# Substitutions in a minibinder against a Malus cystatin domain-containing protein

The starting design is a 68-residue minibinder that lays two helices against a cystatin domain-containing protein from Malus. The target sequence may represent a single domain of that protein.

Target sequence: MRSGCVMALLALFLSHVYSQGLYGFAPIPSTHYPYVIEFAKFAVSEYNKKTTDKLAFERLVKGKYTSGTPIYYVLVIAAKNESLPNIPSSNYEATLTVGPIKTLDSFRKIYGLHAYPPIKI

Starting design: MTEIEQLEAELAALAAEYSRLTDEIQRERAAVGGDDKTPVMQELIRRGEAVLIRMHEVSDRIILLKAQ

A model of the two together, with the target as the first chain:
């Protein structure tokens, strides 16, 4: 098989995979840009509407996205649950579909070195 | 103003426009019972997509300039 044919087929395959967002995520350019902060605040607001929790947004810790239409974001958000005042601020992972209509796809507390597990009674 | 500062100001304006458009889309979607195919909904969706594309173009330009 000629090397030029192999390279052409590989280029077509990579272009197709890239257009579908299968390369994974790229980091957001900054945790301080207004538009990513608005996405993070949207996620907290939507979570609060669906639950009895009253999370207060504190900061965007980090995030990543895939290109495409729509654009998918994964955001790590620091927030304080004001419904549970004795629990310190925690990190949450939010997944968003960002288009002309934004949707919150998932939202969960992160249980790592910087997060406390929920206490079940 | 530096080019980065000008682009950051443009990005803030685009983000405000995006927020206004998404609010308008939500109101119109409720008014038409979730029908995204009406001509008014399609035009609002088109405008929202255009603003998003421009926001990401501006953001990408800022990243490029900061890497220099």
């Amino acid at each position: 098989m000629r090397s030029g044919c192999v390279m052409a087929l590989l280029a077509l395959f990579l272009s197709h995979v890239y257009s579908q967002g299968l390369y994974g995520f790229a980091p957001i350019p900054s945790t301080h840009y207004p538009y990513v902060i608005e996405f993070a605040k949207f996620a907290v607001s939507e979570y609060n509407k669906k639950t009895t929790d009253k999370l207060a947004f504190e900061r965007l810790v980090k995030g990543k996205y895939t290109s495409g239409t729509p654009i998918y974001y994964v955001l790590v958000i620091a927030a304080k649950n004001e419904s549970l005042p004795n629990i310190p601020s925690s990190n949450y992972e939010a997944t968003l579909t960002v288009g002309p209509i934004k949707t919150l796809d998932s939202f969960r507390k992160i249980y790592g070195l910087h997060a406390y597990p929920p206490i079940k009674i | 103003m530096t080019e980065i500062e000008q682009l950051e100001a443009e990005l803030a304006a685009l983000a405000a426009e995006y927020s206004r458009l998404t609010d308008e889309i939500q109101r119109e979607r409720a008014a038409v019972g979730g029908d995204d195919k009406t001509p008014v909904m399609q035009e609002l969706i088109r405008r929202g997509e255009a603003v998003l594309i421009r926001m990401h173009e501006v953001s990408d330009r800022i990243i490029l300039l900061k890497a220099q």

All structures and outcomes described here are computed predictions and have not been verified by measurement.

Residues belong to the binder unless identified as the target's. On helix 1, L11 and A15 rest against target Y35, with L11 also reaching target Y33. Y18 lies against target F39 and K102 and hydrogen-bonds to the backbone of target G99. I25 and R29, together with I45, E49 and L52 from helix 2, gather around the target segment from V98 to I101, which is mostly loop. Further along helix 2, M55 meets target Y35, H56 meets target I71 and Y73, S59 and I63 touch target P29, and K66 hydrogen-bonds to target Y33.

Each mutant is built on and compared with the baseline, meaning the best design so far.

1. A31R+R47Q: binding is predicted to hold steady versus the baseline. Neither position 31 on helix 1 nor position 47 on helix 2 makes a persistent contact with the target, before or after substitution. Adding a positive charge at one and removing it at the other probably has little bearing on the interface. The starting design remains the baseline.

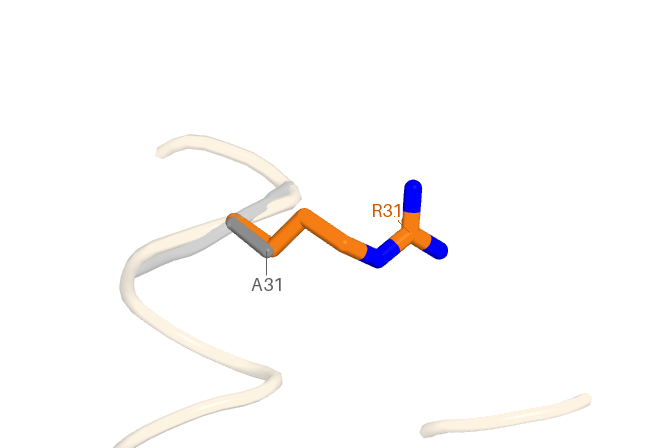
A31R, with the old binder laid onto the new pose, shows the old side chain in gray and the new in orange, while target residues, blue in close-ups, are too distant to appear. These views use one predicted model apiece and draw its polar contacts as dashes; the text counts only contacts that most of the models share.

2. The A15G+H56T mutant is predicted to bind the target far better. A15 rested on target Y35, whereas G15 only grazes target Y35 and E38. H56 contacted target I71 and hydrogen-bonded to target Y73, while the smaller T56 sits against target Y65 and S67. Nearby, I53 gains target T69, S59 gains target Y65, and D60 forms a backbone hydrogen bond with that tyrosine. Reduced bulk may let helix 2 settle against this target strand, although neither substitution can be credited alone. Both enter the baseline.

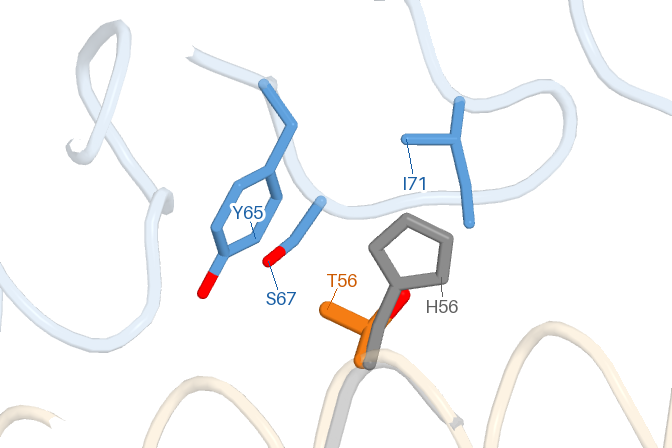
H56T is shown with target Y65, S67 and I71, with the old binder laid onto the new pose.

3. The L11H mutant looks like a large step backward in predicted binding. L11 lies against the rings of target Y33 and Y35, and with histidine there the binder cannot be placed reliably. A flexible, nonpolar side chain plausibly suits this aromatic patch better than a polar imidazole does. L11 is retained.

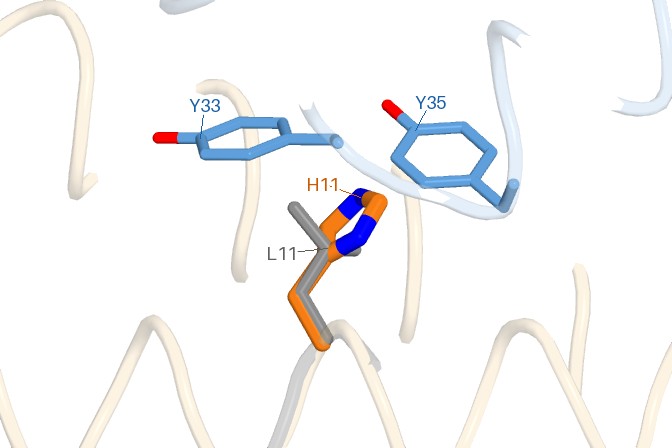
L11H is shown with target Y33 and Y35, with the mutant laid onto the earlier design's pose.

4. The predicted consequence of T22V is greatly weakened binding. Threonine and valine both make only marginal contact with target P100 and K102, but the binder shifts, and I25 and R29 lose target I101. Valine replaces a hydroxyl with a methyl group, which may be less welcome near the target's lysine, although the local contacts do not explain so large an effect. The baseline is unchanged.

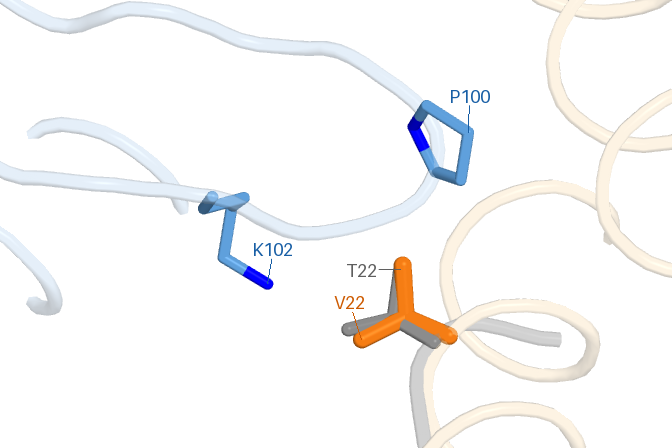
T22V is shown beside target P100 and K102.

5. Set against the baseline, the I45F mutant is expected to bind more tightly. I45 touches only target P100, whereas F45 spans target P100 and I101. The broad ring may cover this nonpolar loop well enough to outweigh the accompanying losses: I25 and R29 part from target I101, and E49 from target P100. I45F is carried forward.

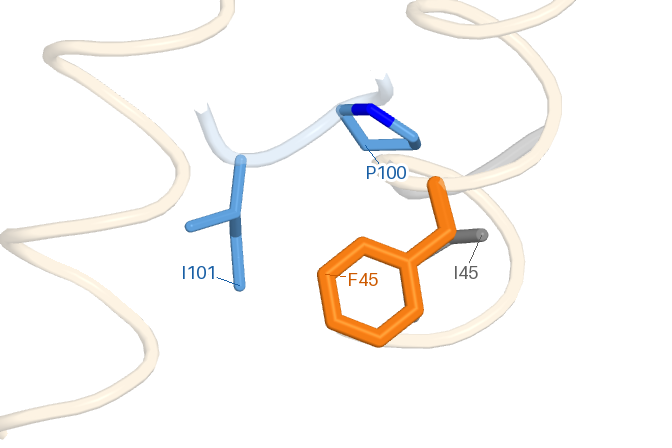
I45F is shown beside target P100 and I101.

6. E8D+D60T: computed binding deteriorates sharply versus the baseline. E8 lies against target Y33 and hydrogen-bonds to it, while D60 hydrogen-bonds to target Y65 and S67. The mutant yields no dependable bound arrangement. The shorter aspartate may fall short of target Y33, and threonine lacks the carboxylate of D60, but the two effects cannot be separated. Neither substitution is kept.

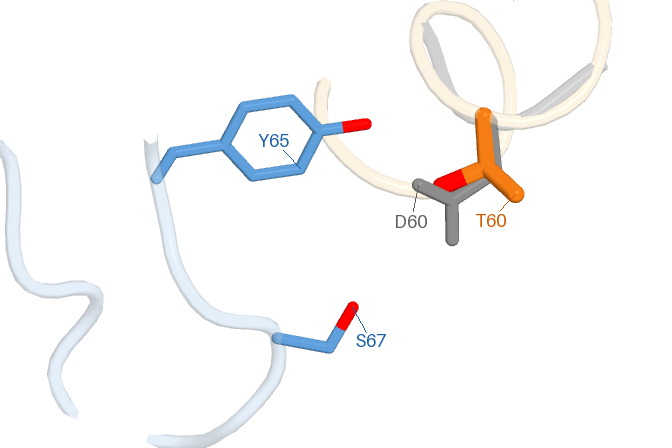
D60T is shown with target Y65 and S67, with the mutant laid onto the earlier design's pose.

7. The S19V+I25V mutant is predicted to bind the target much worse. In the baseline, S19 hydrogen-bonds to target E38 and I25 leans on target P100, but the mutant's position on the target is uncertain. Valine at 19 has no hydroxyl to offer the carboxylate, and valine at 25 has less reach than isoleucine. Either change or both could be responsible, and both are discarded.

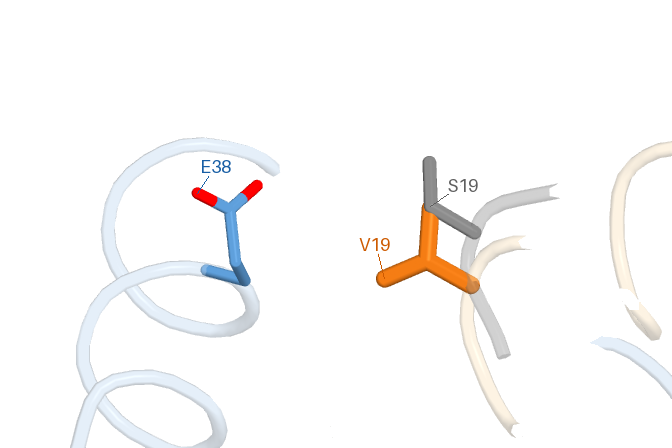
S19V is shown beside target E38.

8. The T22S+E49N mutant looks like an improvement in modelled binding. Where T22 only brushed target P100 and K102, S22 forms a hydrogen bond to the lysine. N49 keeps the contact that E49 made with target T69 and adds target P100, and R29 regains target I101. Serine may orient its hydroxyl more freely, and the shorter, neutral asparagine may fit better between the target loops. Their separate contributions are unknown, and both join the baseline.

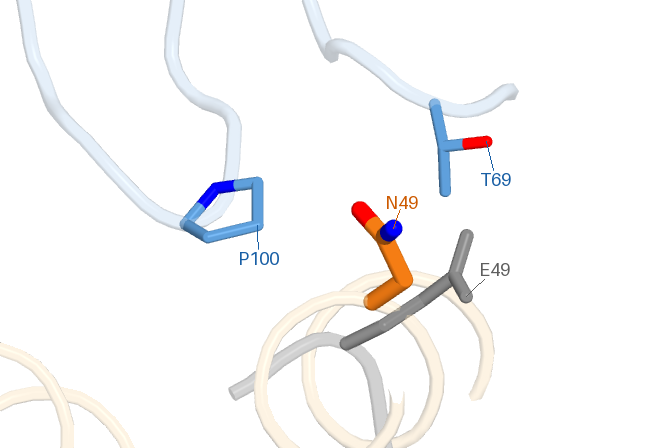
E49N is shown beside target T69 and P100.

9. The expected consequence of N49Q is preserved binding. N49 touches target T69 and P100. The longer Q49 stays on target T69 and adds a hydrogen bond to it, but leaves the proline, while I53 loses target T69. The new bond and the lost packing may roughly cancel. The baseline keeps N49.

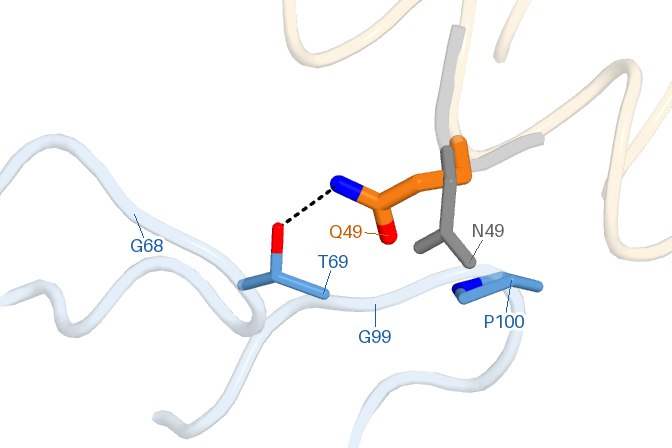
N49Q is shown among target G68, T69, G99 and P100.

10. Relative to the baseline, the L52V+I62Q mutant is predicted to bind far more weakly. L52 nestles against target I71, V98 and G99, and the shorter V52 no longer reaches target V98. Q62 keeps the contact of I62 with target P29 and adds packing and a hydrogen bond with target Y33. However, E8 loses its own hydrogen bond to that tyrosine, R29 loses target I101, and N49 loses target T69. An underfilled hydrophobic patch at 52 is a plausible cause, though I62Q may contribute. The pair is dropped.

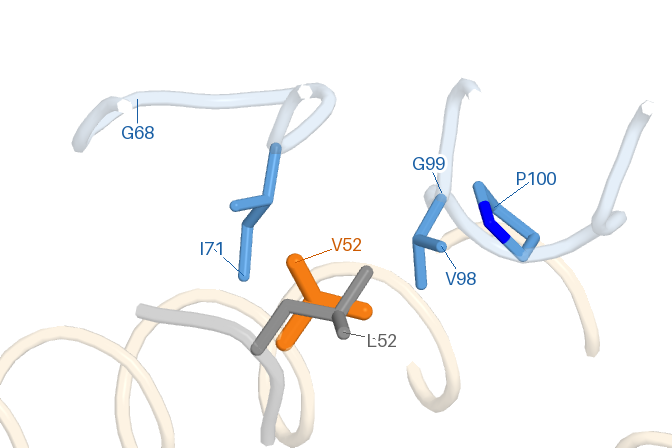
L52V is shown among target G68, I71, V98, G99 and P100.

11. L52F: predicted binding falls far below that of the baseline. The fit of leucine against target I71, V98 and G99 gives way to a complex that cannot be modelled with confidence. Since phenylalanine is also hydrophobic, the likely difficulty is the size or shape of its rigid ring. L52 stays.

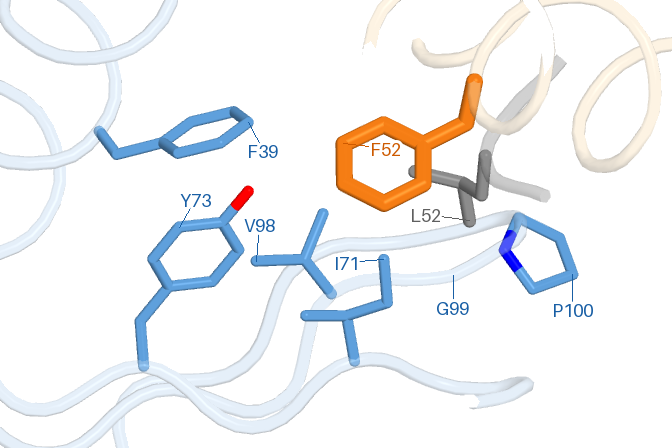
L52F is shown among target F39, I71, Y73, V98, G99 and P100.

12. The S22N+M55F mutant is computed to bind the target far worse. The binder adopts a different pose: N22 lacks the hydrogen bond of S22 to target K102 and instead skims target A26, P27 and Y33, while position 55 moves from target Y35 to target S67. Either larger side chain might disfavor the earlier arrangement, and the new contacts probably reflect movement of the whole binder. Neither substitution is adopted.

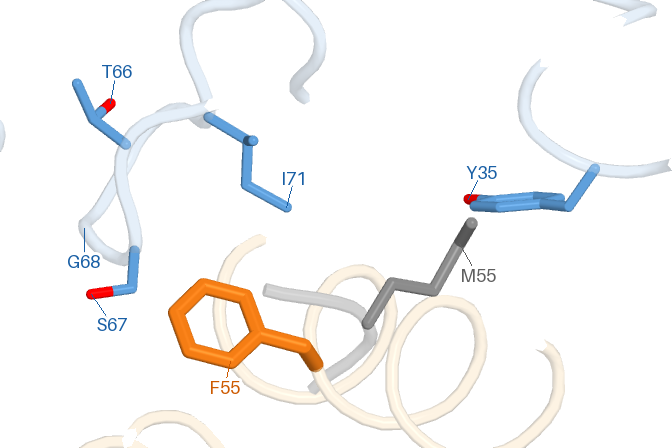
M55F is shown with target Y35, T66, S67, G68 and I71.

13. The F45L mutant looks like a step backward in predicted affinity. F45 covers target P100 and I101, whereas L45 reaches only the proline, as the original isoleucine did. I25 recovers target I101, apparently without making up the difference. This supports the inference that an aromatic ring suits the site better than a branched aliphatic chain. F45 is retained.

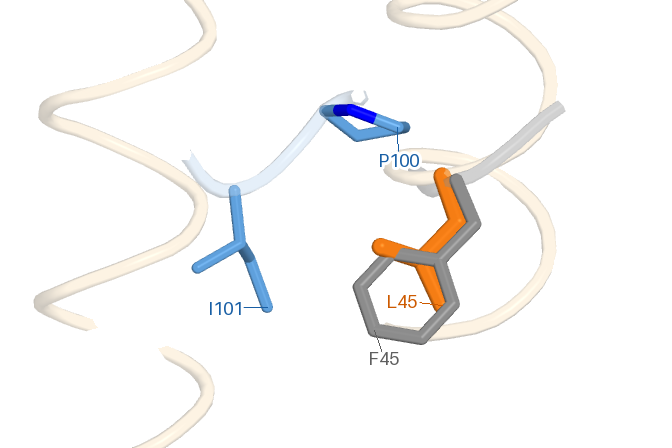
F45L is shown beside target P100 and I101.

14. The modelled consequence of M55I is essentially unchanged binding. Isoleucine rests on target Y35 just as methionine does, suggesting that either medium-sized nonpolar side chain can serve against this ring. S59 meanwhile exchanges its hydrogen bond to target Y65 for contact with target P29. The baseline keeps M55.

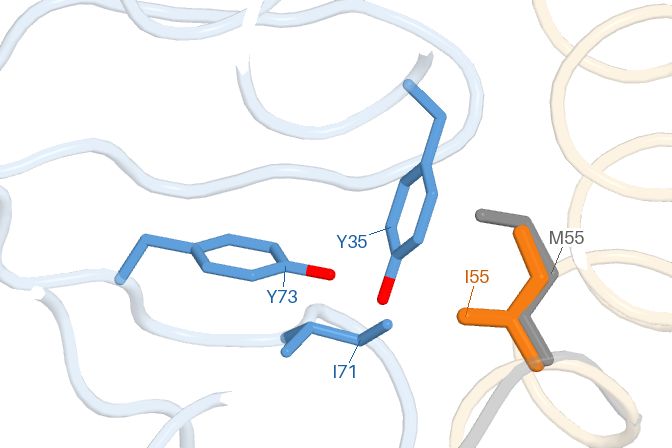
M55I is shown with target Y35, I71 and Y73.

15. Compared with the baseline, the Y18L+S59Y mutant is expected to bind much more weakly. Y18 lies against target F39, V98 and K102 and hydrogen-bonds to the backbone of target G99, while S59 touches and hydrogen-bonds to target Y65. No trustworthy placement emerges for the mutant. Leucine removes both ring and hydroxyl at 18, and tyrosine may crowd the interface at 59, so either could account for the decline. Both are discarded.

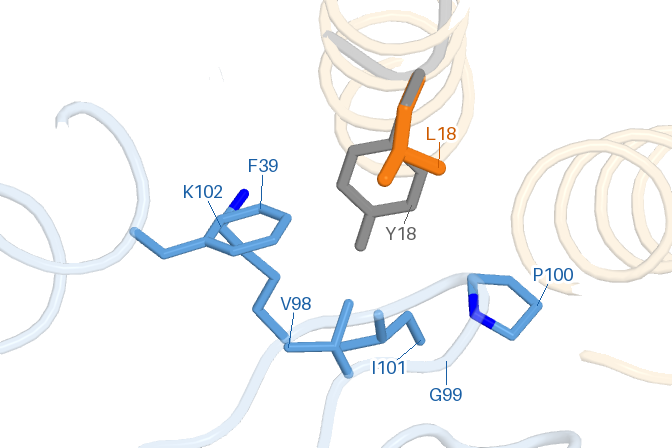
Y18L is shown with target F39 and V98 through K102, with the mutant laid onto the earlier design's pose.

16. E8M+T56N: predicted binding stays about level with the baseline. M8 replaces the hydrogen bond of E8 to target Y33 with a backbone one, and touches target P29 and S30 as well as the tyrosine. N56 keeps target S67 and I71, leaves target Y65, and hydrogen-bonds to the backbone of target G68. L11 and S59 gain target P29, and A12 gains target Y33. In exchange, I53 loses target T69, I63 loses target P29, and S59 no longer hydrogen-bonds to target Y65. Gains and losses appear to balance, and the baseline stands.

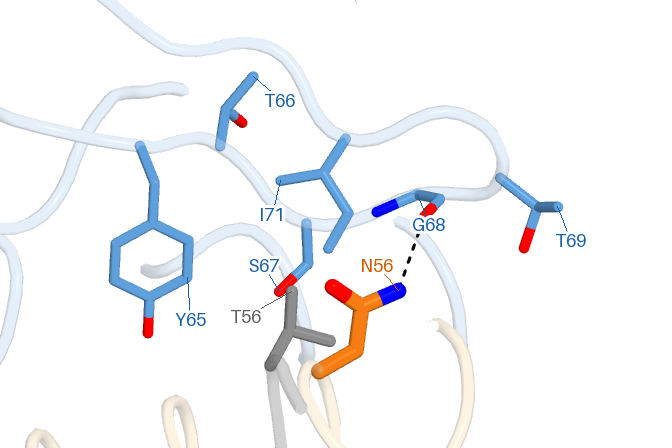
T56N is shown with target Y65 through T69 and target I71.

The best design overall is mutant 8, which carries A15G+T22S+I45F+E49N+H56T relative to the start. It is predicted to bind far better than the starting design, and its interface is modelled with confidence.

Final design: MTEIEQLEAELAALGAEYSRLSDEIQRERAAVGGDDKTPVMQELFRRGNAVLIRMTEVSDRIILLKAQ

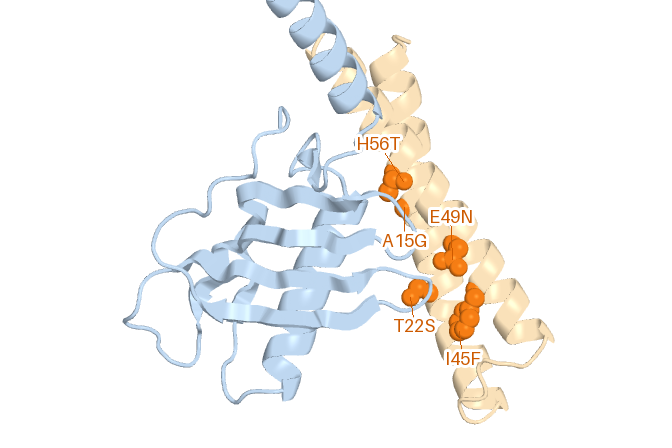
The whole final complex is shown with the target in pale blue, the binder in pale orange, and the side chains that differ from the start as orange spheres.

The predictions favor a binder that surrounds the target's V98 to K102 segment with closely fitted side chains. Phenylalanine at 45 covers target P100 and I101, supported by I25 and R29, and is preferred to isoleucine or leucine. Leucine at 52 fits target I71, V98 and G99, and tyrosine at 18 combines packing with a hydrogen bond to the target backbone. At the target's Y33 and Y35 patch, the predictions favor leucine at 11 and accept methionine or isoleucine at 55, while I62 and I63 cover target P29.

Around these sites, the favored residues are small or polar. S19 and S22 offer hydroxyls to target E38 and K102, N49 lies between target T69 and P100, and T56, S59 and D60 line the target strand bearing Y65 and S67. The predicted gains from G15 with T56, and from S22 with N49, are established only as pairs.

The predictions argue directly against histidine at 11, valine at 22 and phenylalanine at 52. They also disfavor E8D+D60T, S19V+I25V, L52V+I62Q, S22N+M55F and Y18L+S59Y, without showing which member of each pair is responsible. A new hydrogen bond need not bring a predicted gain when existing contacts are lost along with it.